Biochemist: What surface does this nanobody cover on its target, a DUF2783 domain-containing protein from Pseudomonadota?

Structural biologist: A mostly helical face mixing hydrophobic and acidic side chains, along with a neighbouring loop and the C-terminal tail. The structures and binding effects, however plausible, are all computed rather than measured.

Biochemist: The target sequence is: MSHLNRSPNIPDPDGFYEALIQAQRDLSDAQADAFLAKLVLILANHVGDRAVLTEARELARRNTLENPPQ

The starting nanobody is: QVQLVESGGGLVQTGGSLRLSCAASGRTSSIYFVGWFRQAPGKEREFVSSIVLSGGITFYANSVKGRFTISRDNAKNTVYLQMNSLKAEDTAVYYCAALLRLLGRVYRPSGYDYWGQGTQVTVSS

In silico complex, binder last:
């Protein structure tokens, strides 16, 4: 695949989001950071396409800089 | 630049009910979660419940599941905690808190960015 899919693609996206939050139960702040970082790398490996991963990284960075967290 | 004000606390007998309110003002469009925590004397602040404002997904501590219900009224920027079947161990100061991150630490006090002043709930036998 030569470009990032930006259309909805996760079945039951609310259920996935809920599970992702629940997975952080009982984690320390440091453990939660590590968990999310590991999950990013596991999912990136599954995607396996450098062009797609580059586009995703650039999109996330641009959106973060344009809408900084509080 | 989010302000939170709790209300609805008071004295209630075991088995009774109370409804707490958390009214948000300021930059409320930045809030992803509103949660409730409680702190009994001599104890650390502990998670009670939280709700995702956009989709309404809810989370509960095991000790309150089935007895407490969190809900929201986005038009009024207010979150409610309906507390039923109250027990002596529910006695605490209840705090609402706002979390401004999409994948934040929902279950820990350190994960929340803004806090109210608290409202006392006392359950007597």
């Amino acid at each position: 695949m030569s470009h990032l899919n930006r259309s909805p693609n996760i079945p039951d996206p609310d259920g996935f989001y809920e599970a992702l939050i629940q997975a952080q139960r009982d984690l320390s702040d440091a453990q939660a950071d590590a968990f999310l970082a590991k999950l990013v790398l596991i999912l990136a490996n599954h995607v396996g396409d450098r062009a797609v991963l580059t586009e995703a990284r650039e999109l996330a960075r641009r959106n973060t800089l344009e809408n900084p967290p509080q | 630049q989010v302000q939170l004000v709790e209300s609805g606390g008071g004295l209630v007998q075991t088995g009774g009910s109370l409804r707490l309110s958390c009214a948000a003002s300021g930059r409320t469009s930045s809030i992803y979660f509103v949660g409730w925590f409680r702190q009994a004397p001599g104890k650390e602040r502990e998670f009670v419940s939280s709700i995702v404002l956009s989709g309404g997904i809810t989370f509960y501590a095991n000790s309150v599941k089935g007895r407490f219900t969190i809900s929201r009224d986005n038009a009024k920027n207010t979150v409610y905690l309906q507390m039923n079947s109250l027990k002596a161990e529910d006695t605490a100061v209840y705090y609402c808190a706002a979390l401004l991150r999409l994948l934040g630490r929902v279950y820990r006090p350190s994960g929340y960015d803004y806090w109210g002043q608290g409202t006392q709930v006392t359950v007597s036998s």

Numbering is sequential along each chain, with no antibody scheme. The first trial changes Leu103 to Ser in the binder's CDR3, where leucine rests against target Tyr17 and Leu20. Does that leave binding unchanged?

Structural biologist: No, predicted binding goes down, and no reliable pose emerges. Serine is probably too small and polar to cover that hydrophobic patch. The starting design remains the running best.

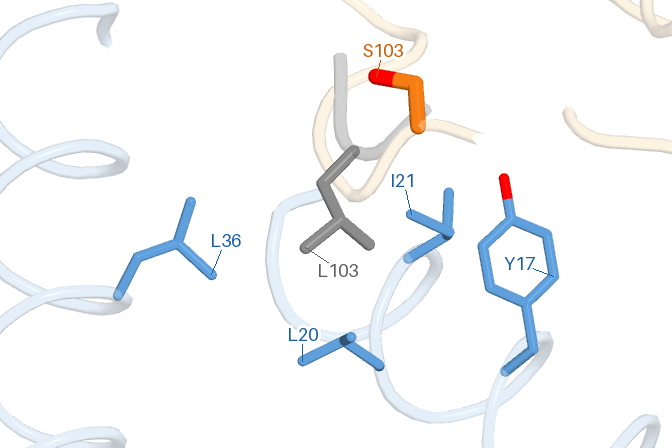
Leu103 to Ser near target Tyr17, Leu20, Ile21 and Leu36, with the old side chain gray, the new one orange and target residues blue. Only one of the repeated predictions is pictured each time, with dashes for its possible hydrogen bonds; the description keeps to bonds found in a majority of the models.

Biochemist: Arg105 in CDR3 forms a salt bridge with target Asp29, touches Ala32 and hydrogen-bonds to the backbone of Leu27 and Ser28. Is binding better after Arg105 to His, or not?

Structural biologist: Better, yes, in the prediction, so histidine is carried forward. It gives up the salt bridge and the Ser28 bond, but keeps target Leu27 and Ala32 and adds Gln24. Binder Val52, Tyr107 and Arg108 also gain contacts, suggesting that the compact ring lets the nanobody sit closer.

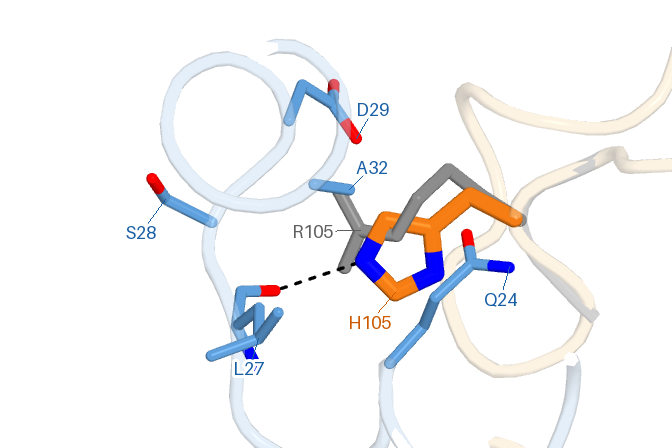
Arg105 to His, with target Gln24, Leu27, Ser28, Asp29 and Ala32.

Biochemist: Next come Phe33 to Val in CDR1 and Phe59 to Asn in CDR2. The first ring lies against target Tyr17 and Ile21, the second against Glu18, Ile21 and Gln22. If built, would this variant beat the running best?

Structural biologist: Probably not; it is expected to fall short, and its position on the target is uncertain. Removing both rings may uncover target Ile21, though their effects can't be separated.

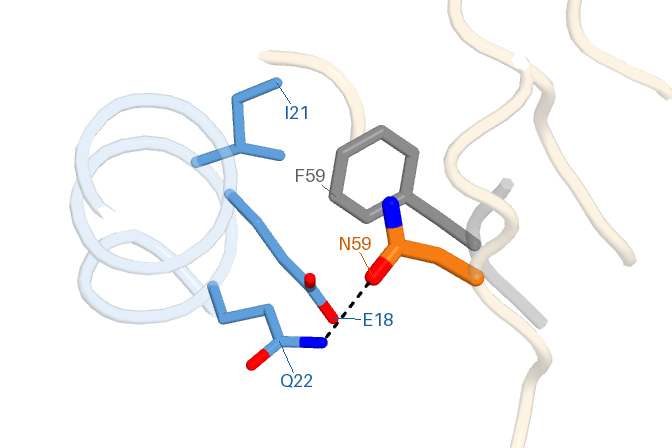
Phe59 to Asn, with target Glu18, Ile21 and Gln22.

Biochemist: In CDR3, Leu102 touches target Tyr17 and hydrogen-bonds to it through the backbone, while Tyr107 contacts Ile21, Gln22, Gln24 and Arg25. Do Leu102 to Pro and Tyr107 to Trp leave binding unchanged?

Structural biologist: No, predicted binding goes up, and both stay. Proline keeps the backbone bond but loses the packing, and binder Leu100 leaves target Gln70. Tryptophan retains tyrosine's contacts and adds a hydrogen bond to the backbone of target Ile21. That bond or a stiffer loop could explain the gain.

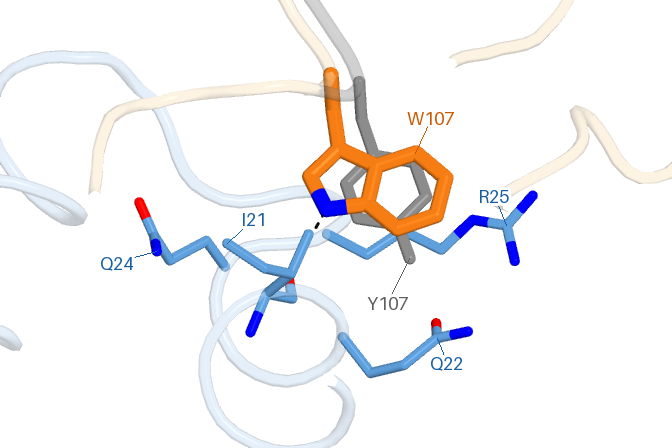
Tyr107 to Trp, with target Ile21, Gln22, Gln24 and Arg25.

Biochemist: Val52 in CDR2 sits against target Tyr17. Is binding better after Val52 to Arg, or not?

Structural biologist: Better, yes, as modelled, and arginine joins the running best. It still touches target Tyr17 and reaches Asp14 for a salt bridge, the likely benefit. Binder Leu103 also gains a backbone hydrogen bond to target Gln24, while binder Asn62 loses its bond to Arg25.

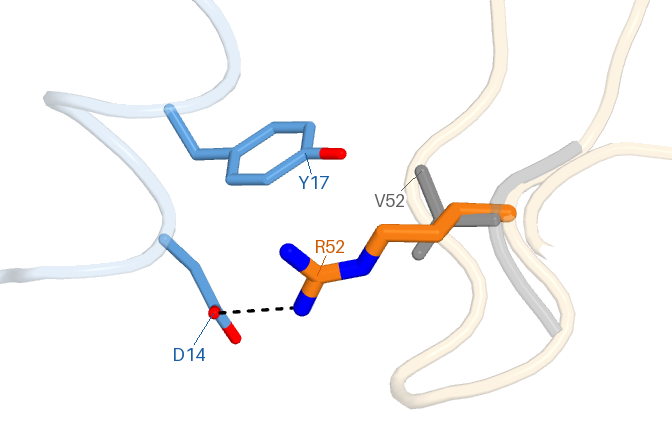
Val52 to Arg, with target Asp14 and Tyr17.

Biochemist: His105 now contacts target Gln24 and Ala32 and bonds to the backbone of Gln24 and Leu27. Its neighbour Val106 touches target Ile21. Would a variant with His105 to Arg and Val106 to Ile beat the running best?

Structural biologist: Probably not; it is predicted to fall far short. Isoleucine still touches target Ile21. Arginine pairs with target Asp29 and Asp33 but abandons histidine's backbone bonds, while binder Leu103 loses its Gln24 bond and binder Arg108 loses Asp29. The arginines may compete, though isoleucine could contribute too.

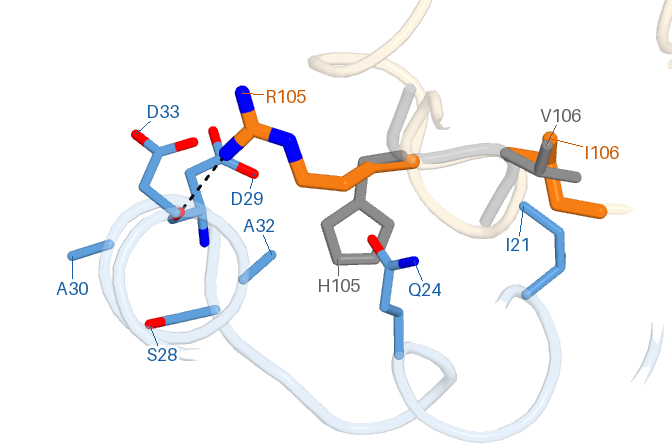
His105 to Arg and Val106 to Ile, with target Ile21, Gln24, Asp29, Ala32 and Asp33.

Biochemist: In CDR3, Leu100 touches target Pro69, and Leu103 covers Tyr17, Leu20 and Leu36 besides its Gln24 bond. Do Leu100 to Phe and Leu103 to Asn leave binding unchanged?

Structural biologist: No, predicted binding drops sharply. Phenylalanine finds no lasting contact, and asparagine keeps only target Leu36. As with serine, a polar residue seems ill suited to this patch, although both substitutions may cost something.

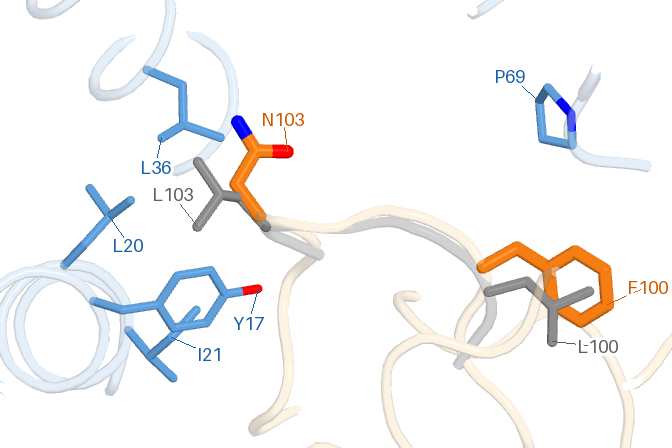
Leu100 to Phe and Leu103 to Asn, with target Tyr17, Leu20, Leu36 and Pro69.

Biochemist: Arg108 in CDR3 forms a salt bridge with target Asp29. Is binding better after Arg108 to Leu, or not?

Structural biologist: Not better; about unchanged in the prediction, so arginine stays. Leucine touches target Ser28 instead. Either that compensates, or the salt bridge adds little, as is common for solvent-exposed pairs.

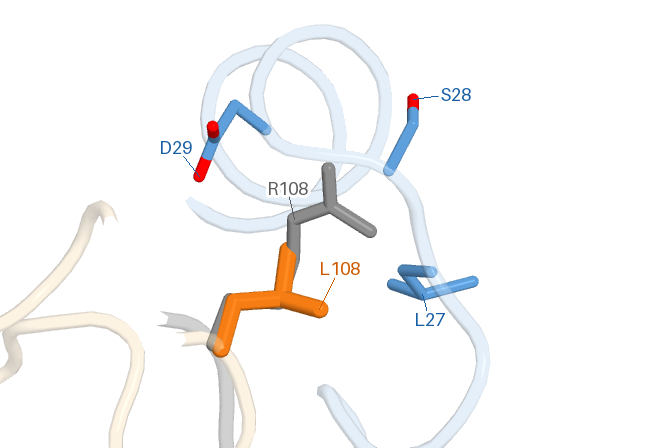
Arg108 to Leu, with target Leu27, Ser28 and Asp29.

Biochemist: Back to binder Val106, against target Ile21. Assuming the Val106 to Thr variant were built, would it beat the running best?

Structural biologist: Probably not; as modelled, it would fall short. Threonine has a similar shape and keeps the contact, but its hydroxyl may be unwelcome beside a hydrocarbon side chain.

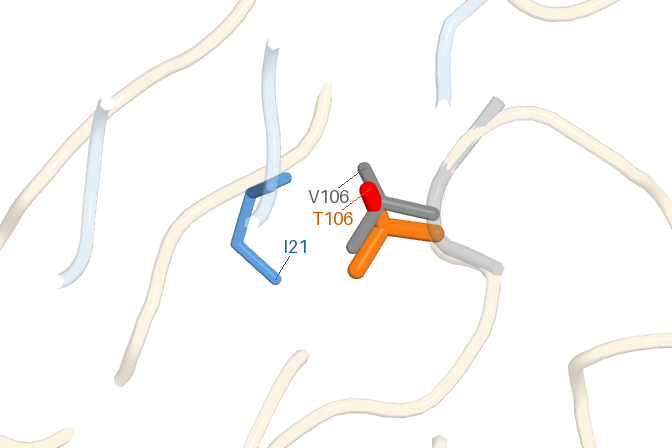
Val106 to Thr, with target Ile21.

Biochemist: Binder Phe59 lies on target Glu18 and Ile21, and binder Pro102 only grazes Tyr17. Do Phe59 to Glu and Pro102 to Ile leave binding unchanged?

Structural biologist: No, computed binding goes down a long way. Isoleucine packs and bonds with target Tyr17. Glutamate hydrogen-bonds to target Gln22, but leaves Ile21 and brings negative charge close to Glu18. Lost packing and repulsion are plausible causes, as is losing proline's rigidity.

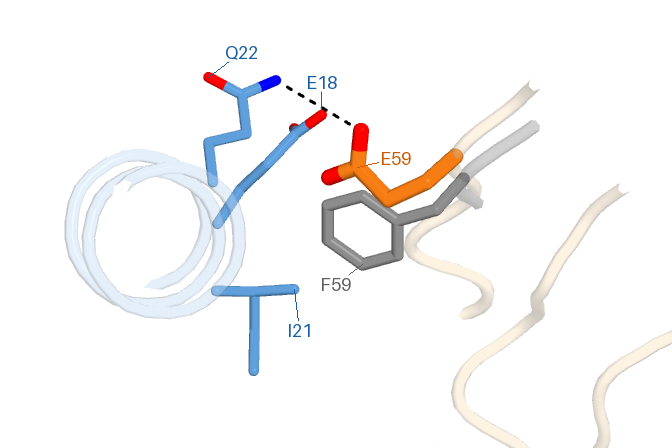
Phe59 to Glu, with target Glu18, Ile21 and Gln22.

Biochemist: Again take Phe59, on target Glu18 and Ile21, now with His105, which holds target Gln24, Leu27 and Ala32. Is binding better after Phe59 to Leu and His105 to Tyr, or not?

Structural biologist: It's predicted to be worse. Leucine keeps only target Ile21. Tyrosine touches target Ala32 and bonds to Asp33, but histidine's backbone bonds disappear, as does the one from binder Leu103 to Gln24. The smaller residue at 59 or the larger ring at 105 could each spoil the fit.

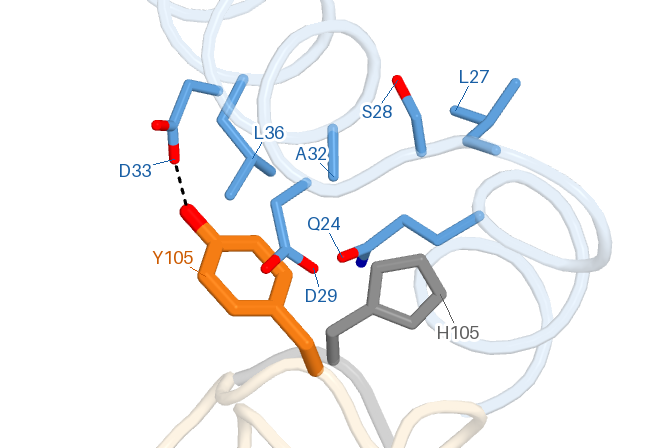
His105 to Tyr, with target Gln24, Leu27, Ala32 and Asp33.

Biochemist: Now Phe59 to Ile, at that same Glu18 and Ile21 site, comes with Ser110 to Trp in CDR3, where serine hydrogen-bonds to target Asp29. Would this variant beat the running best?

Structural biologist: Probably not; it is predicted to bind less well. Isoleucine loses target Glu18, and tryptophan leans on Asp29 without the hydrogen bond. Binder Trp107 also loses its packing against target Ile21, hinting that one or both substitutions shift the interface.

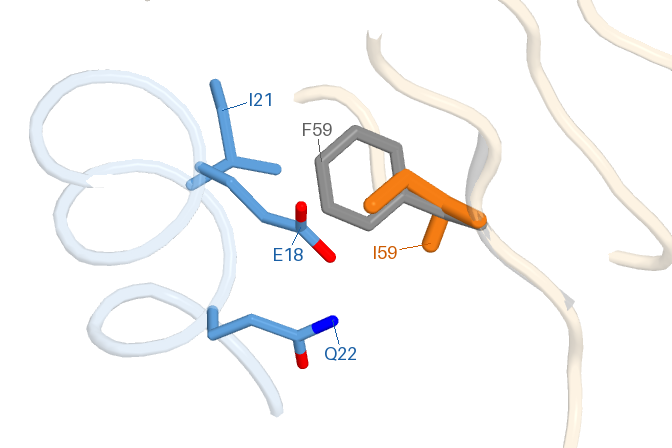
Phe59 to Ile, with target Glu18, Ile21 and Gln22.

Biochemist: Ile57 in CDR2 touches target Asp14 and Glu18, while Leu99 in CDR3 has no consistent target contact. Do Ile57 to Asp and Leu99 to Ser leave binding unchanged?

Structural biologist: No, predicted binding goes up, and both enter the running best. Aspartate touches target Glu18 and sits near the like charge of Asp14, while serine stays off the target. Binder Phe33 and Val106 lose contact with target Tyr17 and Ile21, respectively. These contacts don't explain the gain.

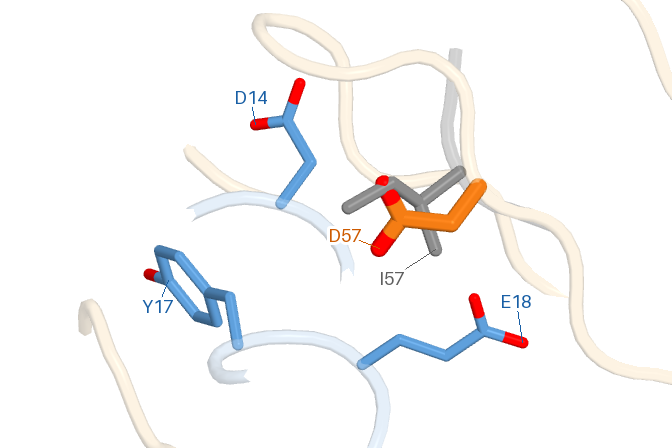
Ile57 to Asp, with target Asp14, Tyr17 and Glu18.

Biochemist: Binder His105 still bonds to the backbone of target Gln24 and Leu27 and touches Ala32. Is binding better after His105 to Lys, or not?

Structural biologist: It's far worse in the prediction. Lysine contacts target Asp29 and Ala32 and forms a salt bridge with Asp33, but both backbone bonds go, along with binder Leu103's bond to Gln24. This lone substitution suggests that histidine's fit matters more than positive charge.

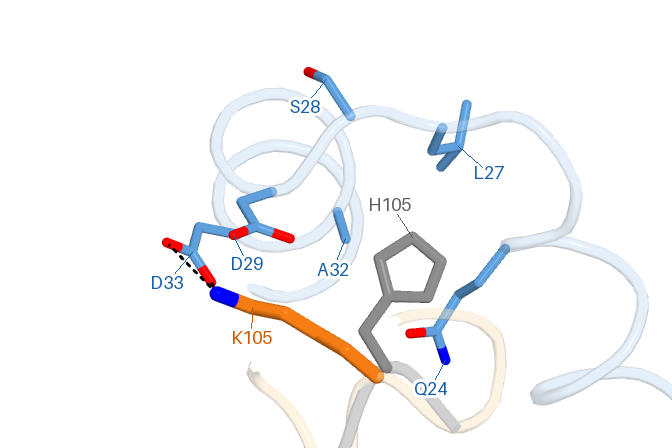
His105 to Lys, with target Gln24, Leu27, Asp29, Ala32 and Asp33.

Biochemist: Then His105 to Arg, at that same site, comes with Trp107 to Phe. Tryptophan spans target Ile21, Gln22, Gln24 and Arg25 and bonds to the Ile21 backbone. Would this variant beat the running best?

Structural biologist: Probably not; it is expected to trail badly. Arginine recovers its starting contacts, but binder Arg108 again loses target Asp29. Phenylalanine has no donor for the Ile21 bond, and binder positions 103, 105 and 107 all let go of target Gln24, a likely shared cost.

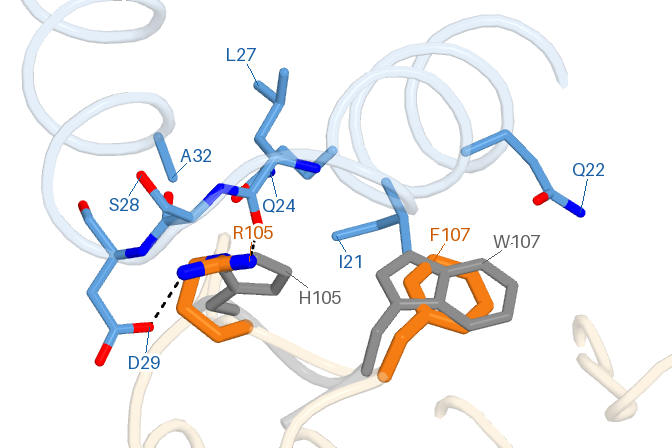
His105 to Arg and Trp107 to Phe, with target Ile21, Gln24, Leu27, Ser28 and Asp29.

Biochemist: Arg101 in CDR3 touches target Pro69, and Trp107 has the contacts just described. Do Arg101 to Phe and Trp107 to Tyr leave binding unchanged?

Structural biologist: No, predicted binding falls steeply, with no dependable pose. Tyrosine served in earlier designs, so losing tryptophan's bond may be only part of the cause.

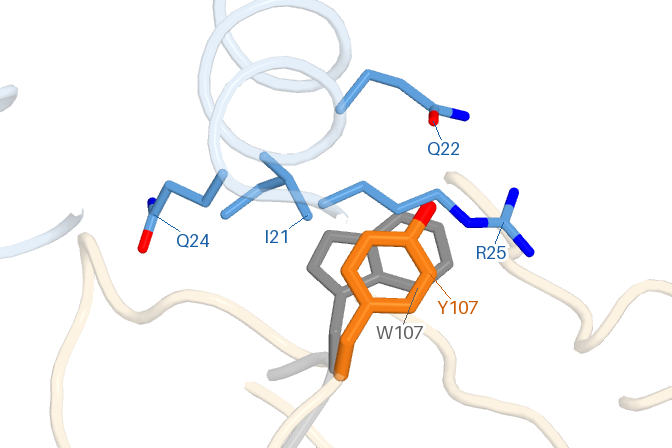
Trp107 to Tyr, laid onto the earlier design's pose, with target Ile21, Gln22, Gln24 and Arg25.

Biochemist: And is binding better after Trp107 to Ser alone, at that site between target Ile21 and Arg25, or not?

Structural biologist: It's much worse, as computed, and again the binder can't be placed with confidence. Serine is presumably too small to replace the ring's broad packing.

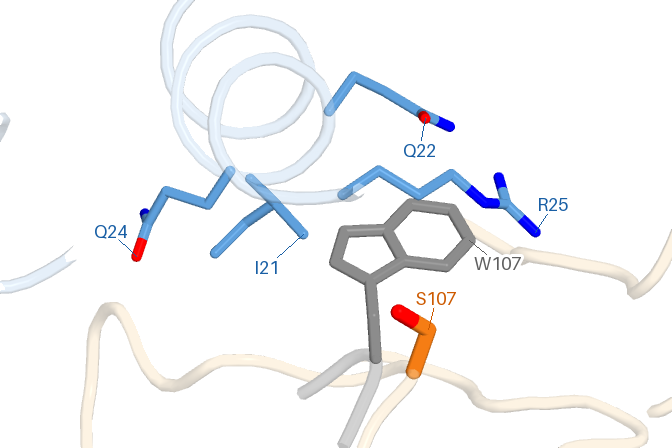
Trp107 to Ser, with target Ile21, Gln22, Gln24 and Arg25.

Biochemist: Which design is best overall?

Structural biologist: The one carrying Val52 to Arg, Ile57 to Asp, Leu99 to Ser, Leu102 to Pro, Arg105 to His and Tyr107 to Trp. It is predicted to bind far better than the start, with a confidently modelled interface.

Its sequence is: QVQLVESGGGLVQTGGSLRLSCAASGRTSSIYFVGWFRQAPGKEREFVSSIRLSGGDTFYANSVKGRFTISRDNAKNTVYLQMNSLKAEDTAVYYCAASLRPLGHVWRPSGYDYWGQGTQVTVSS

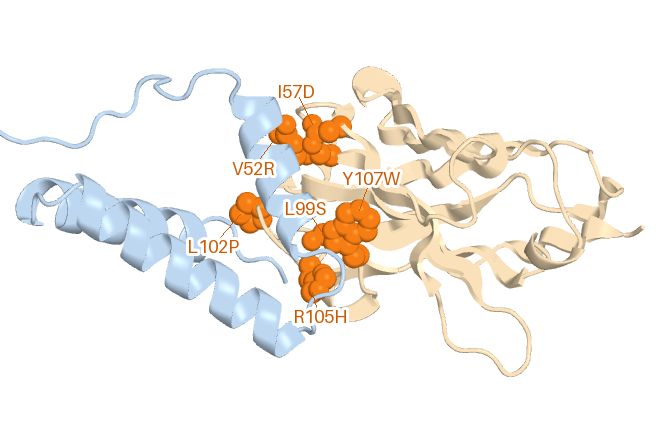
The whole final complex, with the target pale blue, the binder pale orange and side chains that differ from the start as orange spheres.

Biochemist: So what does this target want from a binder?

Structural biologist: The predictions favor hydrophobic cover for its helical face: leucine at binder position 103 over target Tyr17, Leu20 and Leu36, and tryptophan at 107 along Ile21 to Arg25. Histidine at 105 suits the backbone of target Gln24 and Leu27, and arginine at 52 reaches Asp14. Phenylalanines at 33 and 59 look worth keeping beside target Ile21, though that evidence comes from paired substitutions, as does the case for Asp57, Ser99 and Pro102.

They disfavor polar residues at binder positions 103 and 106, smaller ones at 107, and long cationic ones at 105. Salt bridges alone are a poor guide here: the one from Arg108 appears replaceable, and those from 105 don't seem to repay the loss of histidine's close fit.